Interviewer: What is the target, and where is the site?

Designer: It is a fatty acid-binding protein-like molecule from the beetle Leptinotarsa decemlineata. The site spans helices, strands and loops, mixing hydrophobic and charged side chains. All structures and binding changes here are computational predictions, not observations.

Interviewer: The target sequence is: MVQISGRYQHVENVNFFELLKKTGATDEQASAGDKTRAIMTVALDGDRVRIKLEGFGEDIENHFVLGQESDEKLQKGIVSKTTVTKEGDTLKFVAKENGSETYSRLYKFTDSGLEVIMNLEGFEAKRIYKRL

The starting minibinder, with 73 residues and three helices, is: MTLEELLDEAARRYEIFKRAGGPDDALVRFLADIVLDLAADAAASDDEEEREIFKELLRSFIRFLDKELKKKQ

Co-folded model of the target and the binder:
Amino acid sequence: MVQISGRYQHVENVNFFELLKKTGATDEQASAGDKTRAIMTVALDGDRVRIKLEGFGEDIENHFVLGQESDEKLQKGIVSKTTVTKEGDTLKFVAKENGSETYSRLYKFTDSGLEVIMNLEGFEAKRIYKRL
Amino acid sequence: MTLEELLDEAARRYEIFKRAGGPDDALVRFLADIVLDLAADAAASDDEEEREIFKELLRSFIRFLDKELKKKQ
Repeated sequence: MVQISGRYQHVENVNFFELLKKTGATDEQASAGDKTRAIMTVALDGDRVRIKLEGFGEDIENHFVLGQESDEKLQKGIVSKTTVTKEGDTLKFVAKENGSETYSRLYKFTDSGLEVIMNLEGFEAKRIYKRL
Repeated sequence: MTLEELLDEAARRYEIFKRAGGPDDALVRFLADIVLDLAADAAASDDEEEREIFKELLRSFIRFLDKELKKKQ
């Protein structure tokens, strides 16, 4: 059984250069954006999940109750209506706007760490974290 | 514009895009998560070269958002 609660150091990205290029960014800008910085703290207590991200100016901390829609805080006060569900060692985040799903991502926990996975039409991007 | 002003502008434009709703928002949301986080980190830095690179990335992202918003209309 993998322990979900922990501190995680962002150590690798997968396909971020390609994603940043989709904005019209130059190779130099996309390379600069393909960096690892954040520390994530995850605490799972019963059906309550707390996720804190550090390394982006002000820290951002979010609180979820599994299966219940919560206000997820993003950068600059942006709020998303997000429901988190858990299946085994995976947390699935589903965001809705006006009642319709607009975004989802997976947090897959392993013995070595955590992968934040986004599947886009034929394209997969990841942020890979090592357990501290 | 300063990095901080561009970051505020990008966030505001993303909010408009997000509230417009519709299918295929996943790419834009994922890019917003990456770009806004990186720019916020750069804004906390005194590294002027890094700050200038992320200002240009924010400008590119704003143009991208405008283009994607037009597709919703």

Taking that as the reference, what about glutamine in place of binder Glu15 and tyrosine in place of Arg29? Glu15 grazes target Ile78 and Val79. Arg29 meets target Glu72, Leu74, Ser80 and Tyr103, close to Arg105.

Designer: A predicted gain, so this mutant becomes the reference. Gln15 rests on target Ile78, and Tyr29 on Glu97, Thr102 and Tyr103. Removing a positive charge beside target Arg105 may help, though neither swap is isolated.

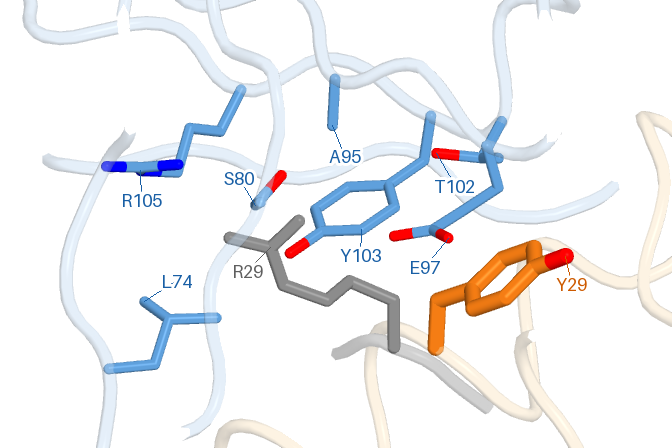
Tyrosine (orange) in place of binder Arg29 (gray), with target residues including Glu97, Tyr103 and Arg105 in blue. Here and below, any dashes link polar atoms that lie close in one sampled model; the description keeps to bonds found in a majority of the models.

Interviewer: What about lysine in place of that Tyr29, with glutamine in place of Glu50, which forms a salt bridge with target Lys35?

Designer: The predicted loss is large, and no reliable pose emerges. Lysine may restore the repulsion while giving up aromatic packing, and glutamine cannot keep the salt bridge.

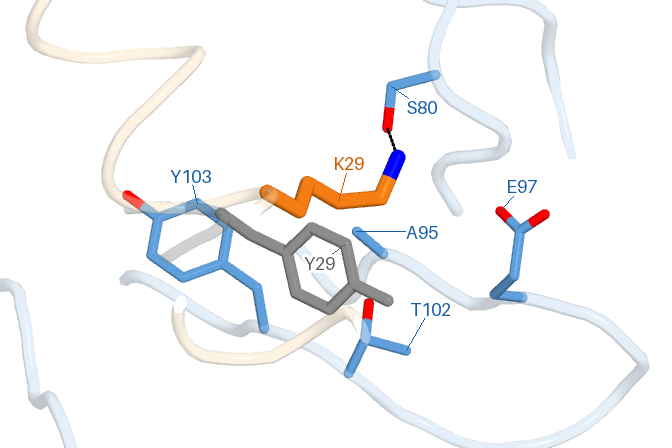
Lysine in place of binder Tyr29, with target Glu97, Thr102 and Tyr103.

Interviewer: Take valine in place of Phe30 and serine in place of Ala42. Phe30 lies against target Leu19, Met118, Leu120 and Ala125, while Ala42 brushes Lys35.

Designer: That brings a large predicted loss, with no dependable placement. Valine may fill the hydrophobic patch less well in this setting, or serine may weaken the helix. No contacts are available to decide.

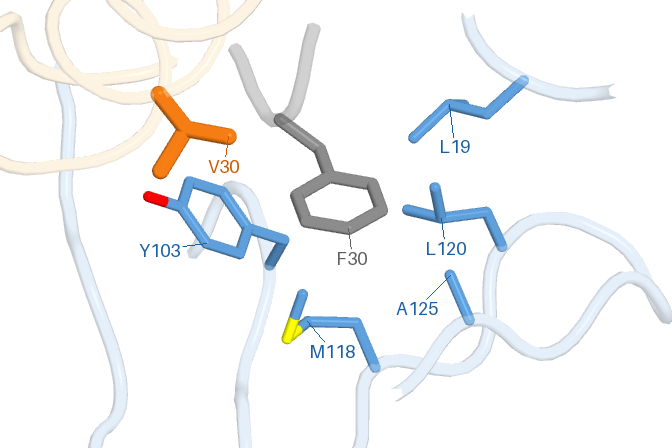
Valine in place of binder Phe30, overlaid on the reference pose near target Leu19, Met118 and Leu120.

Interviewer: And methionine in place of Leu38, with arginine in place of Ile53? Leu38 touches target Leu20, Gly33 and Lys35, and Ile53 touches Glu28 and Gln29.

Designer: A predicted loss. Met38 reaches target Phe16, Leu20 and Gly33, but Arg53 only skims Glu28 and Ala32, and binder Glu50 loses its bridge to target Lys35. The third helix probably sits less snugly.

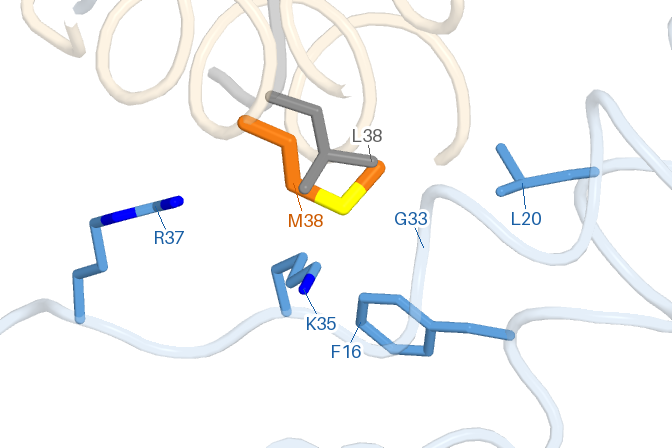
Methionine in place of binder Leu38, with target Phe16, Leu20 and Gly33.

Interviewer: What of tryptophan in place of Asp24, a loop residue without lasting target contact, and leucine in place of Phe61, which grazes target Thr23?

Designer: Predicted binding is about unchanged, so the reference stays. Trp24 finds no steady partner and Leu61 still grazes target Thr23, suggesting both positions are peripheral.

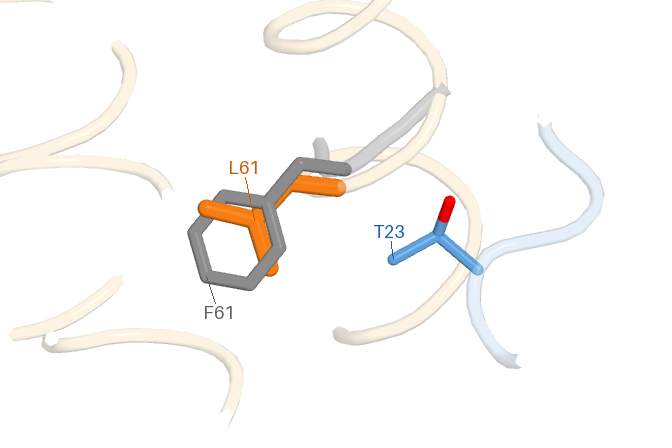
Leucine in place of binder Phe61, with target Thr23.

Interviewer: Consider arginine in place of Lys18 and leucine in place of Phe30, on its hydrophobic patch. Lys18 touches target Ile78, pairs with Glu97, and hydrogen-bonds to Val79 and Asn98.

Designer: This mutant gives a predicted gain, and both swaps enter the reference. Arg18 keeps those contacts, Leu30 nestles among target Leu19, Tyr103, Met118 and Leu120, and binder Asp33 gains a salt bridge to target Arg127. Leucine may let the second helix settle differently, but the credit cannot be divided.

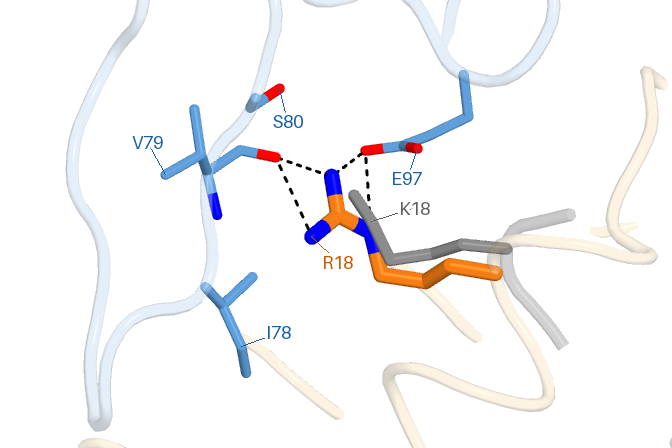
Arginine in place of binder Lys18, with target Ile78, Val79 and Glu97.

Interviewer: How about glutamate in place of Asp37, glutamine in place of Asp41 and threonine in place of Ser60? Asp37 contacts target Phe56, Gln75 and Arg127. Asp41 meets target Thr36 and Phe56 and pairs with Arg37. Ser60 skims target Thr23 through Ala25, and Gln29.

Designer: Together they yield a predicted gain and make the new reference. Glu37 keeps target Phe56 and the Arg127 salt bridge. Gln41 gives up its own bridge but hydrogen-bonds to the backbone of target Lys35 and Arg37. Thr60 rests on target Thr23 and Gly24 and hydrogen-bonds to Gln29. Slightly larger polar side chains plausibly close small gaps.

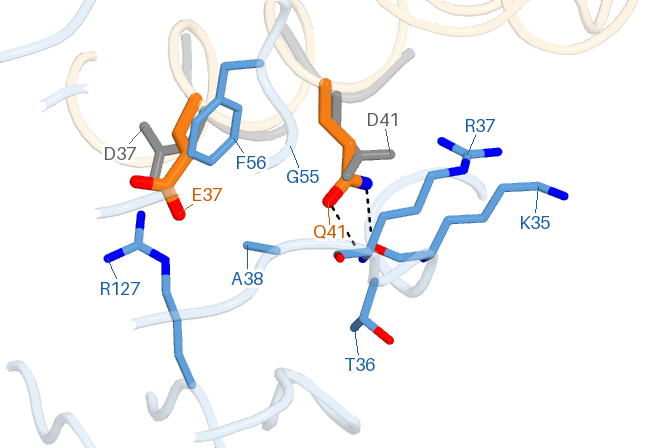
Glutamine in place of binder Asp41 and glutamate in place of Asp37, with target Lys35, Arg37, Phe56 and Arg127.

Interviewer: In the binder's loop, Gly21 hydrogen-bonds through its backbone to target Asn98, and Pro23 touches Ser100. What happens with alanine in place of Gly21 and glycine in place of Pro23?

Designer: Essentially no predicted change, and neither is kept. The bonds to target Asn98 disappear and Gly23 makes only glancing contacts, so this loop's grip seems dispensable.

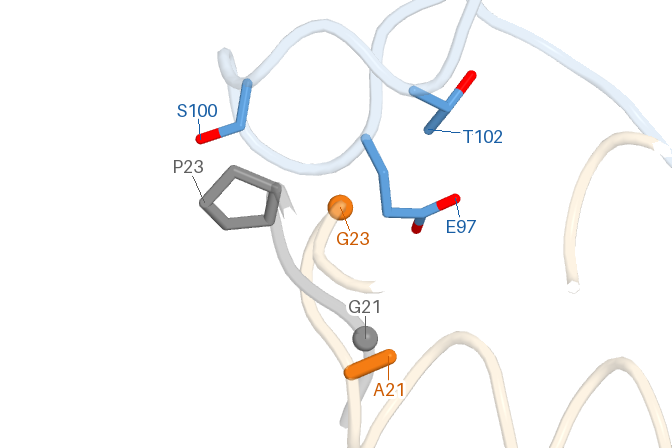
Glycine in place of binder Pro23 and alanine in place of Gly21, with the old binder overlaid on the new pose near target Glu97, Ser100 and Thr102.

Interviewer: Suppose there is glutamate in place of Asp33, arginine in place of Glu52 and serine in place of Leu58. Only Asp33 has steady partners, target Tyr103 and Arg127.

Designer: A large predicted loss follows, without a trustworthy pose. Glutamate may be too long there, or losing Leu58 may loosen the binder's own fold.

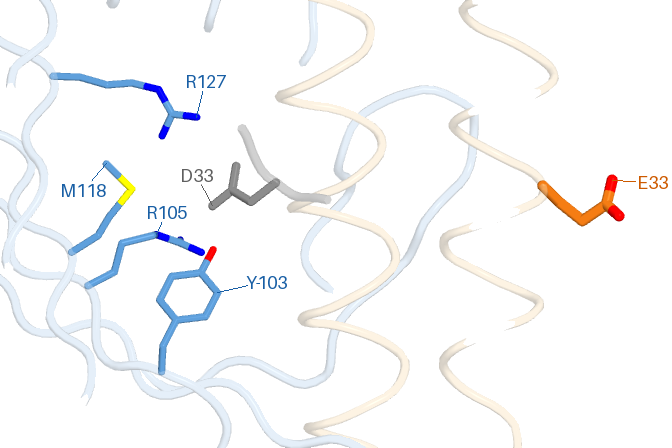
Glutamate in place of binder Asp33, overlaid on the reference pose near target Tyr103 and Arg127.

Interviewer: What about glutamate in place of Leu30, on the hydrophobic patch, and tyrosine in place of Leu57, which lies against target Leu20 and Gln29?

Designer: The result is a predicted loss. Glu30 keeps target Tyr103, Met118 and Leu120 but loses Leu19, and binder Asp33 loses its salt bridge. Tyr57 hydrogen-bonds to target Thr23 and touches Ala25 and Gln29. Burying a charge among hydrophobic residues is a likely cost.

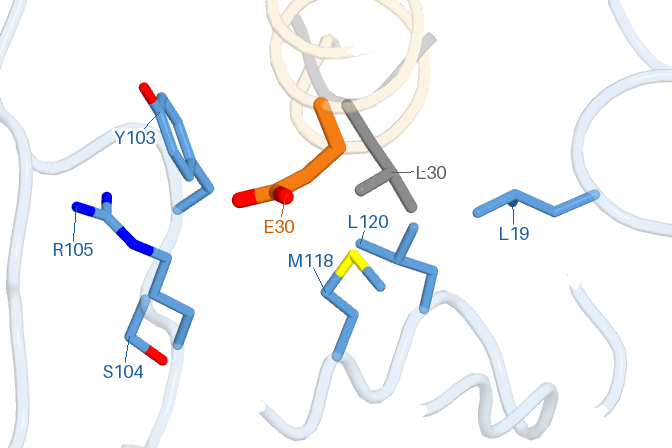
Glutamate in place of binder Leu30, with target Leu19, Tyr103, Met118 and Leu120.

Interviewer: And lysine in place of Glu37, leucine in place of Ala40 and aspartate in place of Glu56? Glu37 pairs with target Arg127, Ala40 meets Phe56 and Gln75, and Glu56 touches Gln29.

Designer: This mutant shows a large predicted loss and cannot be placed reliably. Lysine could repel target Arg127, and leucine could crowd a space that suits alanine.

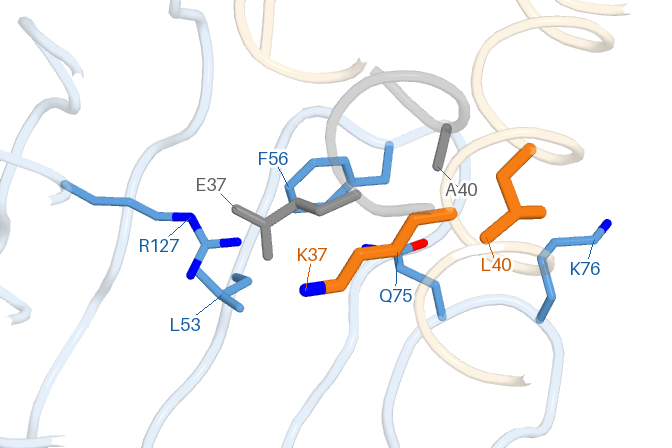
Lysine in place of binder Glu37 and leucine in place of Ala40, overlaid on the reference pose near target Phe56, Gln75 and Arg127.

Interviewer: Take lysine in place of Arg19, aspartate in place of Tyr29 and proline in place of that same Ala40. Arg19 brushes target Asn98, while Tyr29 covers Glu97, Thr102 and Tyr103.

Designer: The predicted loss is again large, with no credible pose. Proline probably disrupts the second helix, and aspartate would replace ring packing with a negative charge near target Glu97.

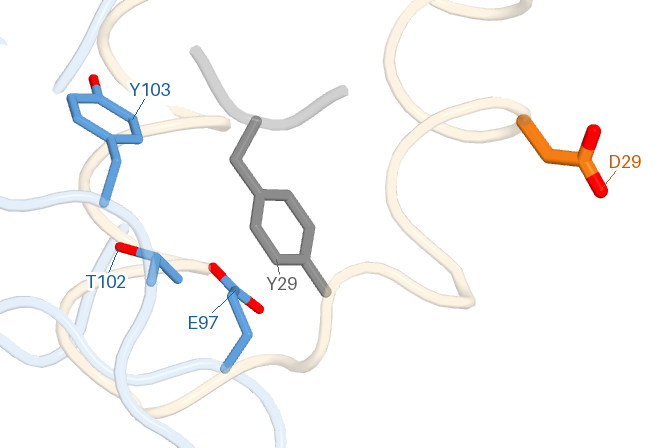
Aspartate in place of binder Tyr29, overlaid on the reference pose near target Glu97, Thr102 and Tyr103.

Interviewer: What of glutamate in place of Asp8, which pairs with target Lys76, and serine in place of Ala20, which grazes target Asn98?

Designer: Predicted binding holds level, and the reference stands. Glu8 keeps the salt bridge and adds some packing, while Ser20 remains marginal. Either acid apparently serves.

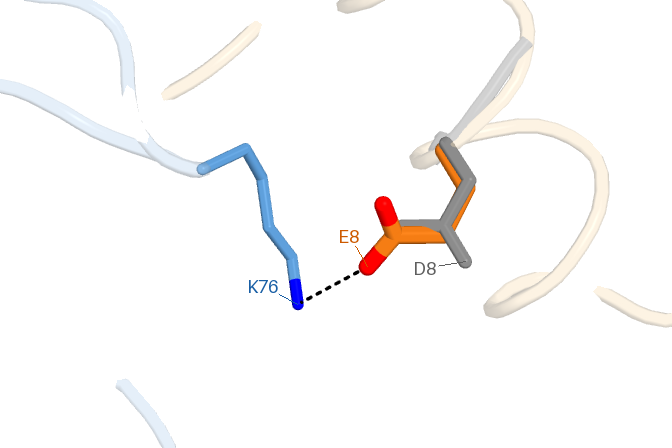
Glutamate in place of binder Asp8, with target Lys76.

Interviewer: How about valine in place of Leu30, on the hydrophobic patch, with lysine in place of Glu56, beside target Gln29?

Designer: No appreciable change is predicted, so neither carries forward. Val30 loses target Leu19 but keeps Tyr103, Met118 and Leu120, and Lys56 still touches Gln29. Valine is tolerated here, so the earlier valine mutant's loss may reflect its Ser42 or its different background.

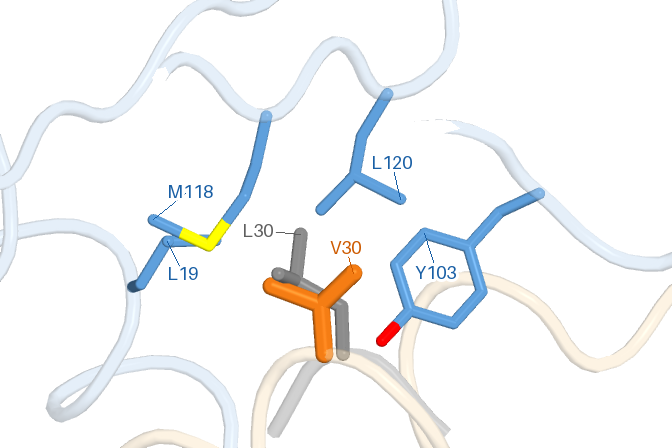
Valine in place of binder Leu30, with target Leu19, Tyr103, Met118 and Leu120.

Interviewer: Consider phenylalanine in place of Ala11, which rests on target Lys76, and leucine in place of Thr60, which hydrogen-bonds to target Gln29.

Designer: They produce a large predicted loss. Phe11 spreads over target Gln75, Lys76 and Ile78, and Leu60 over Thr23 through Ala25. However, the hydrogen bond goes, and binder Ala40 leaves target Gln75. The added bulk may disturb how the helices sit.

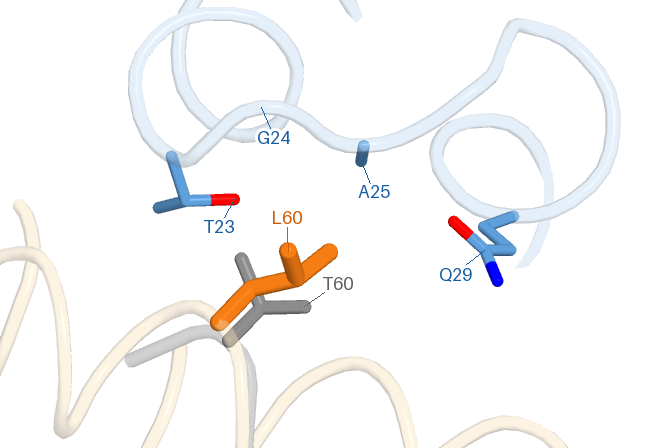
Leucine in place of binder Thr60, with target Thr23, Gly24, Ala25 and Gln29.

Interviewer: What about glutamine in place of Arg18, leucine in place of Glu37 and tyrosine in place of Glu50? The old residues form salt bridges with target Glu97, Arg127 and Arg37, respectively.

Designer: A large predicted loss. Gln18 still meets target Val79 and Glu97, Leu37 touches Leu53, Phe56 and Gln75, and Tyr50 skims Thr36. All three bridges vanish, along with that of binder Asp33, and packing seemingly cannot compensate.

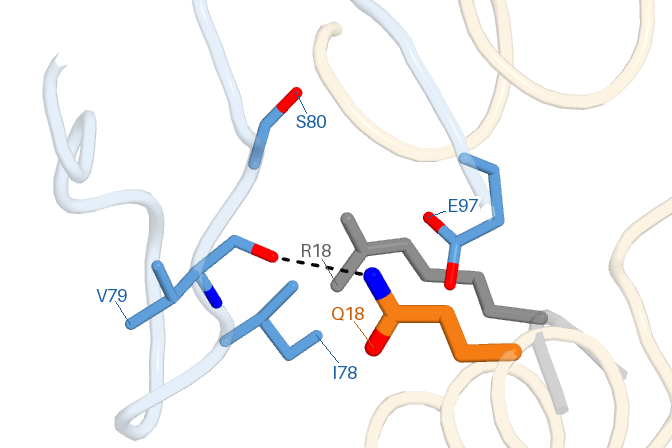
Glutamine in place of binder Arg18, with target Ile78, Val79 and Glu97.

Interviewer: Which design comes out best overall?

Designer: The one carrying Gln15, Arg18, Tyr29, Leu30, Glu37, Gln41 and Thr60, with a large predicted gain over the start and a confidently modelled interface.

Its sequence is: MTLEELLDEAARRYQIFRRAGGPDDALVYLLADIVLELAAQAAASDDEEEREIFKELLRTFIRFLDKELKKKQ

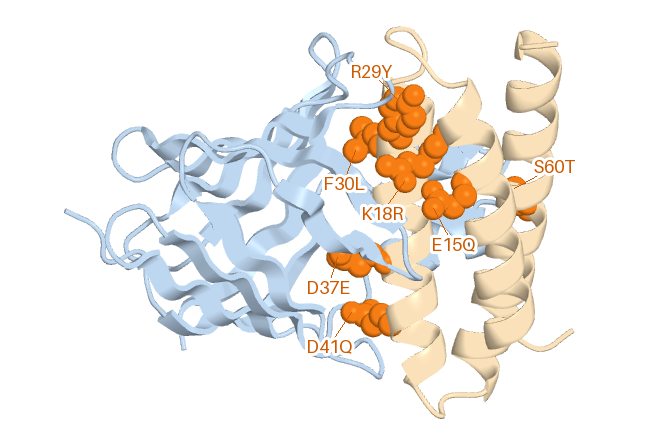
The final complex, with the target pale blue, the binder pale orange and side chains that differ from the start as orange spheres.

Interviewer: So what does this target want from a binder?

Designer: Every mutant combines swaps, so individual preferences are inferences. The predictions favor a hydrophobic face on the second helix, with binder Leu30, Leu31, Ile34 and Leu38 covering target Phe16, Leu19, Met118 and Leu120, and an aromatic Tyr29 beside target Tyr103.

Around that face they favor complementary charges: binder Asp33 and Glu37 for target Arg127, binder Arg18 for target Glu97, binder Glu50 for target Arg37, and an acid at binder position 8 for target Lys76. Neutral hydrogen-bonding side chains suit binder positions 41 and 60, and small ones suit 11 and 40.

They disfavor mutants that put charge at binder position 29 or 30, remove or reverse those salt bridges, add bulk at 11, 40 or 60, or place proline in the second helix.